Client: The target is a bacterial hydrogenase maturation protease: MLNNVKCLVYGYGNPGRQDDGLGVELALRIENDEYLSKYVDVDYNYQLNIEDALTISEYDLVIFADAALNIDKPYELTKIQPAHTITFTTHELSAESILALCQDLYNKKPESYILAIRGYEWEMGLPMTSKAKCNLDDAYTFLTEFIENHFSRCIAGKGI

The starting minibinder is: MTKKELLKLLAEISMAWKSMNPEEKEKVYQEFKKLYADFLAKNDVSPDFKELVDFLMENLRSR

The predicted pose of the binder on its target:
């Protein structure tokens, strides 16, 4: 890596359910970005699994990207900490749980965030809504700037 | 065997899961289930830890 900061964007959700594909589509967009793909690794899956704790242990910065229904903003970036308990509301591991497992199993705590992108409809076999696509565009622009600022902060803090 | 070692073993099984055929999956699952039962008999674990491992086993089996 040019700046020695290893960054992962991990998008998850079901692209077959309209706006539930927002996190995966964000990751795919980064993967196809000629500039960002040089500095940012991507991963994507239907859901998070326990083996992802090992994957993220190899990174300095981790952005989990997911669709959200119950947020007021087009997107929201939240810094997370390891969770002490695992929630099972959706029968899925949370990003906080993956970070907790990363810490417990591999003694690593990458600086981690959830990028929640507002979605509106979750019908099987229908395309992403236009409103969600707008939110994805806004989140993508924001995330690009966030990652670049993070790299600049790390370089300045380390000197030349 | 520690809690950490038990969870690491489960993570290794999860990582290899897609490459297993159904007979291999069932065999590995039942072997882990026996190991886990023995672990619970010998160790005092929190309800949260037990809930986590139970969830991970159910999740694995659904895949």
């Amino acid at each position: 890596m040019l700046n020695n900061v290893k960054c992962l964007v991990y998008g998850y959700g079901n692209p077959g359910r309209q706006d539930d594909g927002l996190g995966v589509e964000l990751a795919l967009r980064i993967e196809n970005d000629e500039y960002l793909s040089k500095y940012v690794d991507v991963d994507y899956n239907y859901q998070l699994n326990i083996e992802d704790a090992l994957t993220i242990s190899e990174y300095d910065l981790v952005i989990f990207a997911d669709a959200a229904l119950n947020i007021d903003k087009p997107y929201e970036l939240t810094k997370i900490q390891p969770a002490h308990t695992i929630t099972f509301t959706t029968h899925e591991l949370s990003a906080e749980s993956i970070l907790a497992l990363c810490q417990d199993l591999y003694n690593k705590k990458p600086e981690s965030y959830i990028l929640a992108i507002r979605g509106y409809e979750w019908e099987m076999g229908l395309p992403m809504t236009s409103k969600a696509k707008c939110n994805l565009d806004d989140a993508y622009t924001f995330l690009t700037e966030f990652i670049e600022n993070h790299f600049s902060r790390c370089i300045a803090g380390k000197g030349i | 065997m520690t809690k950490k070692e038990l969870l690491k073993l489960l993570a290794e099984i999860s990582m290899a899961w897609k490459s297993m055929n159904p007979e291999e999956k069932e065999k590995v699952y039942q072997e882990f289930k026996k190991l886990y039962a023995d672990f619970l008999a010998k160790n005092d674990v929190s309800p949260d830890f037990k809930e986590l491992v139970d969830f991970l086993m159910e999740n694995l089996r659904s895949r």

Consultant: Every structure and binding effect here is computed, not measured.

Client: Binder Leu7 rests on target Leu105, and binder Leu56 on target Ile50 and Leu93. How would binding shift with L7F and L56M?

Consultant: It is predicted to weaken sharply, so the start remains the working design. No reliable bound arrangement emerges. Phenylalanine may be too bulky, but either replacement could be responsible.

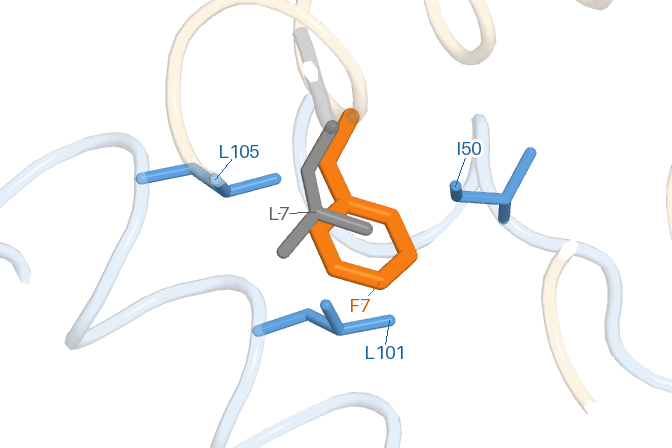
L7F near target Ile50, Leu101 and Leu105, with the old side chain gray, the new orange and target residues blue. Dashes in these pictures mark polar contacts in a single prediction; the text goes by what most predictions agree on, which may be fewer bonds.

Client: Binder Ala11 sits against target Ile50, while the binder's Glu51 has no lasting contact. Is A11F with E51Y an upgrade or a downgrade?

Consultant: A large predicted downgrade, again without a trustworthy placement. A ring may not fit where alanine's methyl group sat.

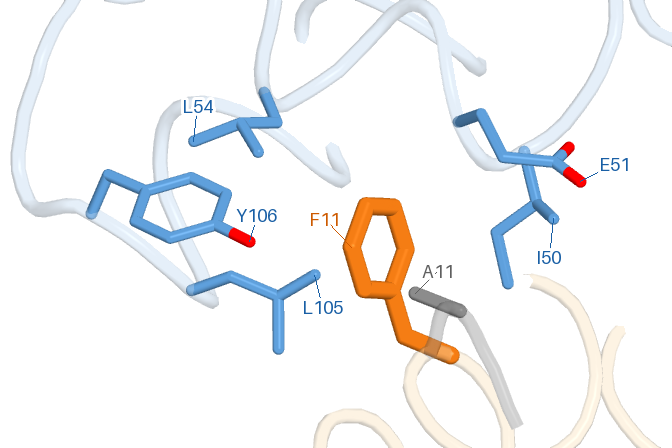
A11F near target Ile50, Glu51, Leu54, Leu105 and Tyr106.

Client: In helix 3, binder Asp48 grazes target Thr85, and Leu56 meets target Ile50 and Leu93. Is binding lost with D48E and L56Q?

Consultant: No, the prediction is a gain, and this becomes the working design. Gln56 stays against target Ile50 and hydrogen-bonds to its backbone, which leucine's side chain cannot do. Binder Leu7 also reaches Ile50, while Glu48 only brushes target Ile86 and Phe88. The new bond may help, though the replacements aren't separated.

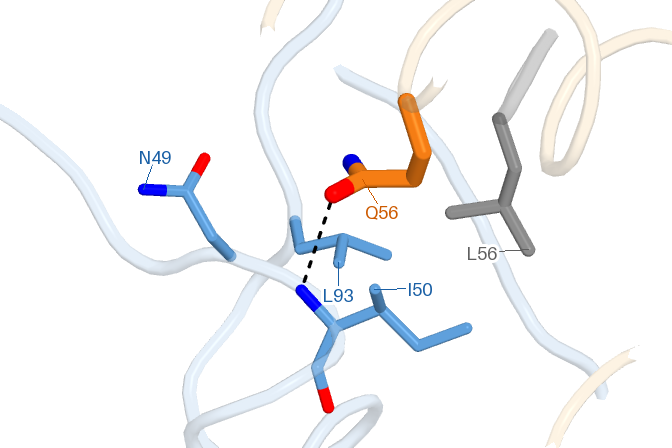
L56Q near target Asn49, Ile50 and Leu93.

Client: In helix 1, binder Lys8 lies against target Leu105 and Tyr106, bonding to the Leu105 backbone, and Ser14 touches target Glu51. Would skipping K8R with S14G mean missing a better binder?

Consultant: Yes, it is predicted to bind better, and becomes the working design. Arg8 keeps lysine's contacts. Gly14 hardly reaches target Glu51, but binder Ala11 now meets it. Perhaps removing serine lets the helix settle closer.

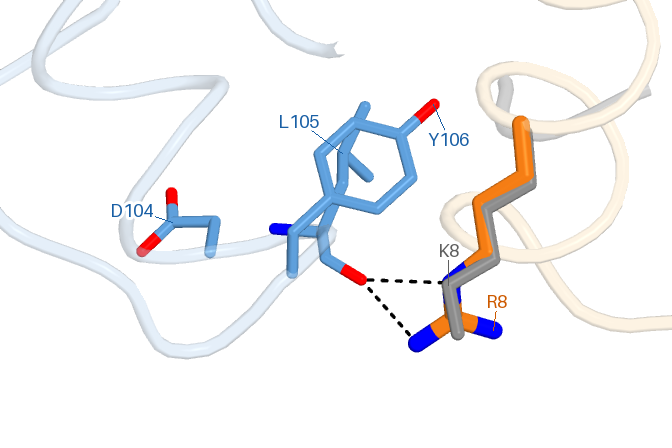
K8R near target Asp104, Leu105 and Tyr106.

Client: Binder Lys4 leans on target Leu105, and Gln56 bonds to target Ile50. Rank K4R with Q56A against the working design.

Consultant: They look equivalent in the predictions, so nothing carries forward. Arg4 gains a salt bridge and backbone hydrogen bond with target Asp104, while Ala56 still touches Ile50 but loses its bond. Gain and loss may cancel.

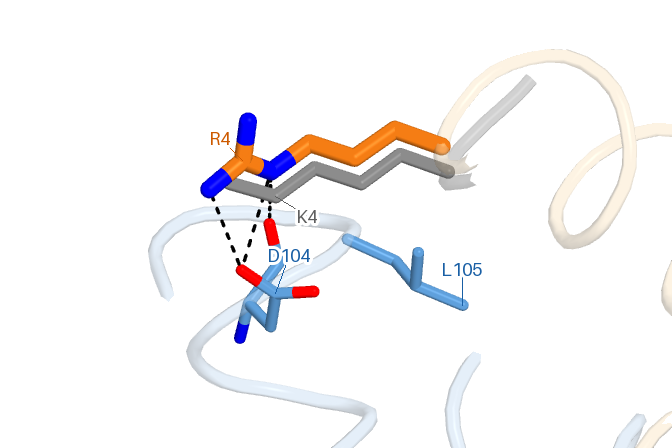
K4R near target Asp104 and Leu105.

Client: Binder Glu12 skims target Leu54, and the terminal Arg63 forms a salt bridge with target Glu51. Claim: E12L with R63Y binds better. Agree?

Consultant: Disagree; predicted binding is worse. Leu12 adds no real packing, and Tyr63 merely grazes target Asn45 and Asn49. Losing the charge pair is the likely cost.

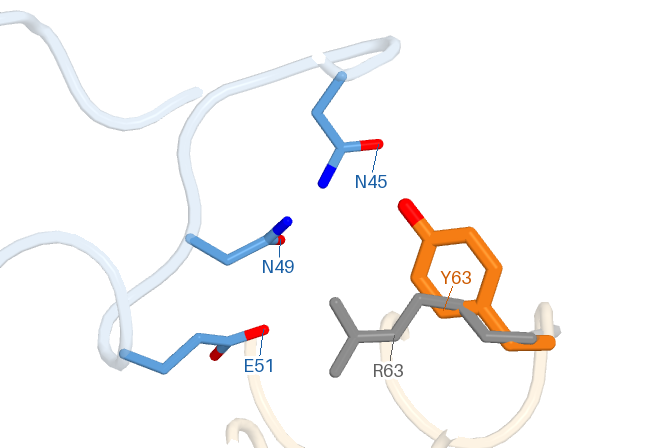
R63Y near target Asn45, Asn49 and Glu51.

Client: How would binding shift with K4I and R63Y, replacing the binder residues that meet target Leu105 and Glu51?

Consultant: It would likely weaken. Ile4 keeps the Leu105 contact, but the salt bridge disappears and binder Phe55 leaves target Phe88. Suspicion falls on R63Y, shared with the previous design.

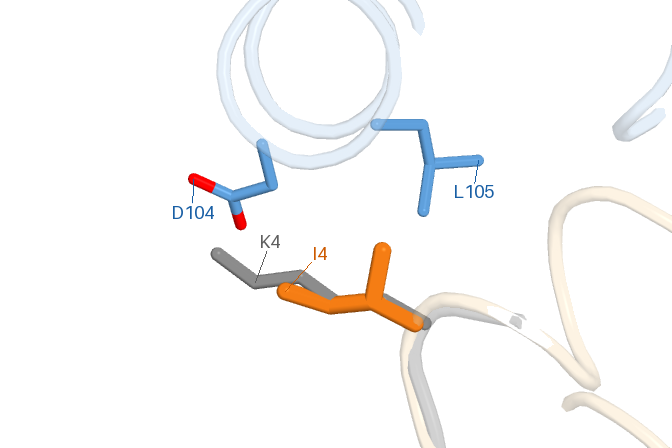
K4I near target Asp104 and Leu105.

Client: Binder Ala11 touches target Ile50 and Glu51, and Phe55 lies against target Phe88 and His91. Is A11L with F55H an upgrade or a downgrade?

Consultant: A predicted downgrade. Leu11 additionally reaches target Leu105 and Tyr106, but binder Leu7 loses target Ile50 and Met15 loses target Thr55. Leucine may wedge helix 1 away. His55 keeps the same partners, though its greater polarity may suit them less.

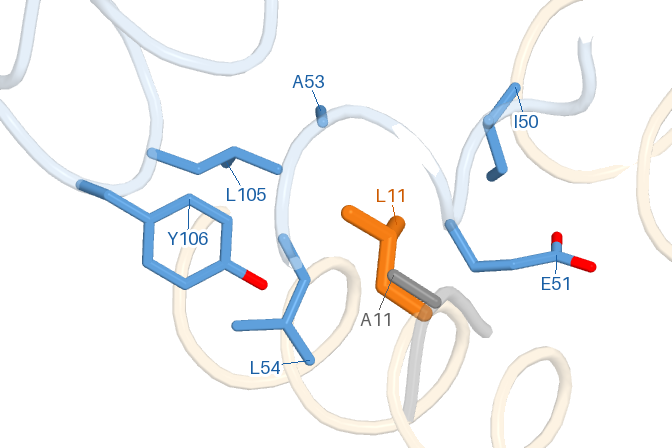
A11L near target Ile50, Glu51, Ala53, Leu54, Leu105 and Tyr106.

Client: Binder Leu7 spans target Ile50 and Leu105, and Arg63 pairs with target Glu51. Is binding lost with L7Y and R63H?

Consultant: Yes, predicted binding declines steeply. Tyr7 adds target Leu101, but His63 finds no stable partner and binder Met15 loses target Glu51. A crowding ring may compound the missing salt bridge.

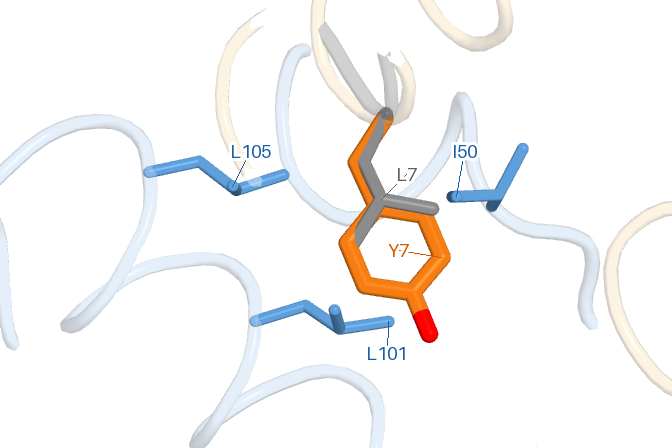
L7Y near target Ile50, Leu101 and Leu105.

Client: I'm tempted to drop Q56L with R63N, which replaces the binder's links to the target's Ile50 backbone and Glu51. Would I miss a better binder?

Consultant: No, drop it; it is expected to bind far worse. Leu56 touches target Ile50 and Leu93, and Asn63 hydrogen-bonds to target Asn49. These apparently cannot make up for both lost polar links.

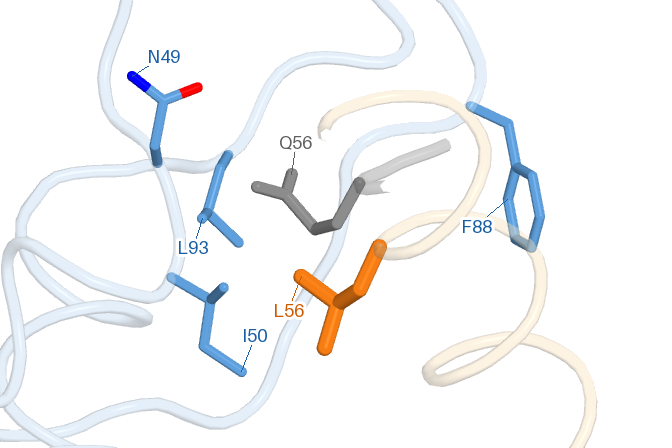
Q56L near target Asn49, Ile50, Phe88 and Leu93.

Client: Binder Leu7 meets target Ile50 and Leu105, while Arg8 holds target Leu105 and Tyr106. Which binds more strongly, L7I with R8H or the working design?

Consultant: The working design, by prediction. Ile7 loses Ile50, and His8 hydrogen-bonds to Tyr106 but lets go of Leu105. Isoleucine's different branching and histidine's shorter reach probably fit less well.

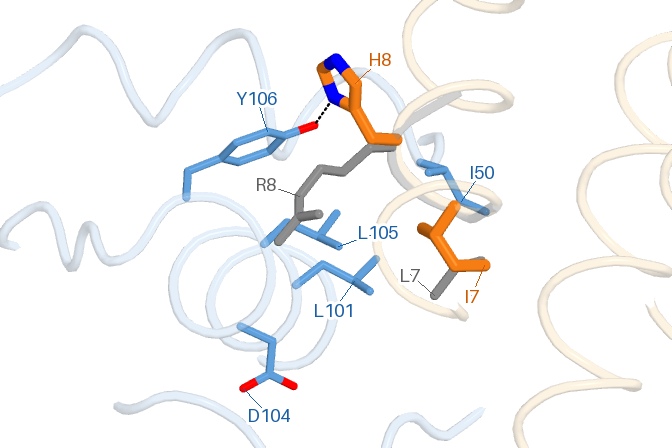
L7I and R8H near target Ile50, Leu101, Asp104, Leu105 and Tyr106.

Client: Binder Lys4 touches target Leu105, and Met15 covers target Glu51, Leu54 and Thr55. Claim: K4I with M15S is the better binder.

Consultant: Disagree; the predictions are about equal, and the working design stands. Ile4 retains Leu105, while Ser15 only brushes Glu51 and Leu54. Methionine's packing may be dispensable, unless isoleucine compensates.

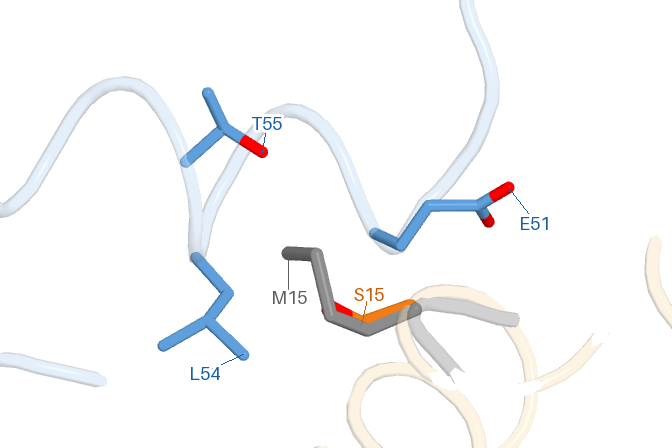
M15S near target Glu51, Leu54 and Thr55.

Client: The binder's own Glu51 now rests on target Phe88, and Gln56 bonds to target Ile50. How would binding shift with E51A and Q56K?

Consultant: It would probably weaken. Lys56 gains a salt bridge with target Glu51 but loses the backbone bond. Ala51 scarcely reaches Phe88, and binder Asn59 loses hydrogen bonds to target Gln47 and Asn49. Those losses seem to outweigh the new charge pair.

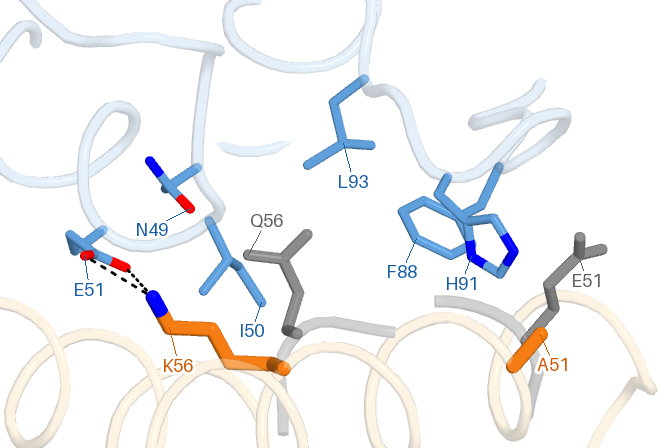
Q56K and E51A near target Asn49, Ile50, Glu51, Phe88, His91 and Leu93.

Client: Is K4Y with R63E an upgrade or a downgrade, given that binder Lys4 meets target Leu105 and Arg63 meets target Glu51?

Consultant: A predicted downgrade. Tyr4 keeps Leu105, but Glu63 holds no contact, plausibly because target Glu51 repels a like charge.

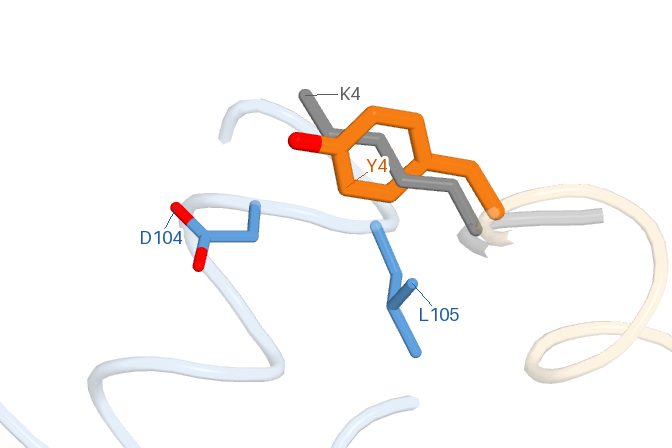
K4Y near target Asp104 and Leu105.

Client: Binder Glu26, in helix 2, has no regular target contact, while Phe55 touches target Phe88 and His91. Is binding lost with E26D and F55M?

Consultant: No, it is predicted to improve, making this the working design. Met55 keeps both partners and adds target Glu92, so a flexible hydrophobic chain may follow this loop better than a ring. Asp26 makes no steady contact, though an indirect contribution remains possible.

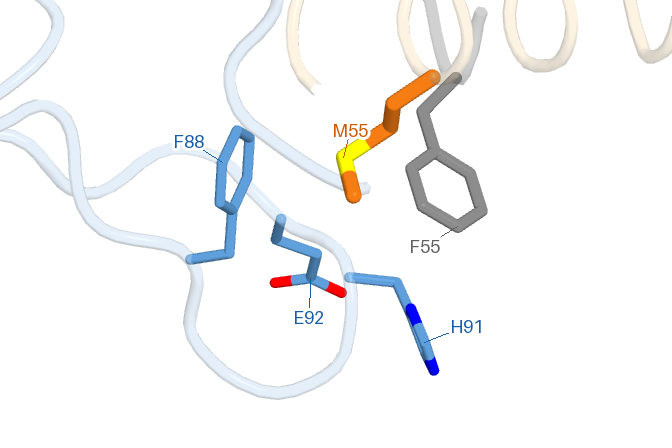
F55M near target Phe88, His91 and Glu92.

Client: Binder Glu51 and Leu52 both touch target Phe88, and Leu52 also meets target Leu93. Would dropping E51Y with L52Y mean missing a better binder?

Consultant: No, predicted binding falls sharply. Tyr51 shifts to target Thr89 and Tyr52 adds target Ile50, but binder Met55 loses Phe88 and Gln56 loses its backbone bond. The rings probably displace helix 3.

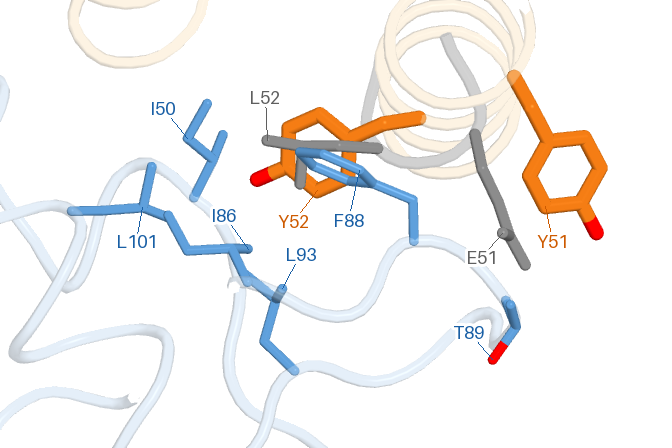
L52Y and E51Y near target Ile50, Ile86, Phe88, Thr89, Leu93 and Leu101.

Client: Which design is best overall?

Consultant: The one carrying K8R, S14G, E26D, D48E, F55M and L56Q, predicted to bind far better than the start, with a confidently modelled interface: MTKKELLRLLAEIGMAWKSMNPEEKDKVYQEFKKLYADFLAKNDVSPEFKELVDMQMENLRSR

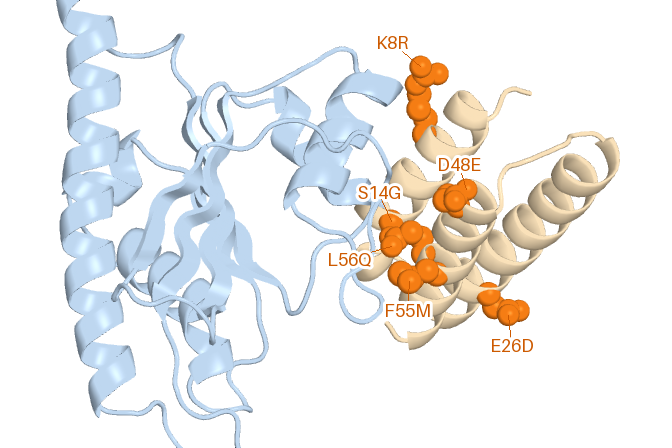
The final complex, target pale blue and binder pale orange, with side chains differing from the start as orange spheres.

Client: What does this target want from a binder?

Consultant: On binder helix 1, the predictions favor Leu7 against target Ile50 and Leu105, a long Arg8 reaching the target's Leu105 backbone and Tyr106, and small residues at 11 and 14. Positions 4 and 15 look more tolerant.

On helix 3, they favor Glu51, Leu52 and flexible Met55 around target Phe88, with Gln56 and Asn59 hydrogen-bonding to the target's Ile50 backbone and Asn49. Binder Arg63 should keep its salt bridge with target Glu51, since every design replacing it is predicted to be weaker.

They disfavor aromatic rings at binder positions 7, 11, 51 and 52, and added contacts that cost existing ones. Because the replacements come in pairs, each preference remains an inference.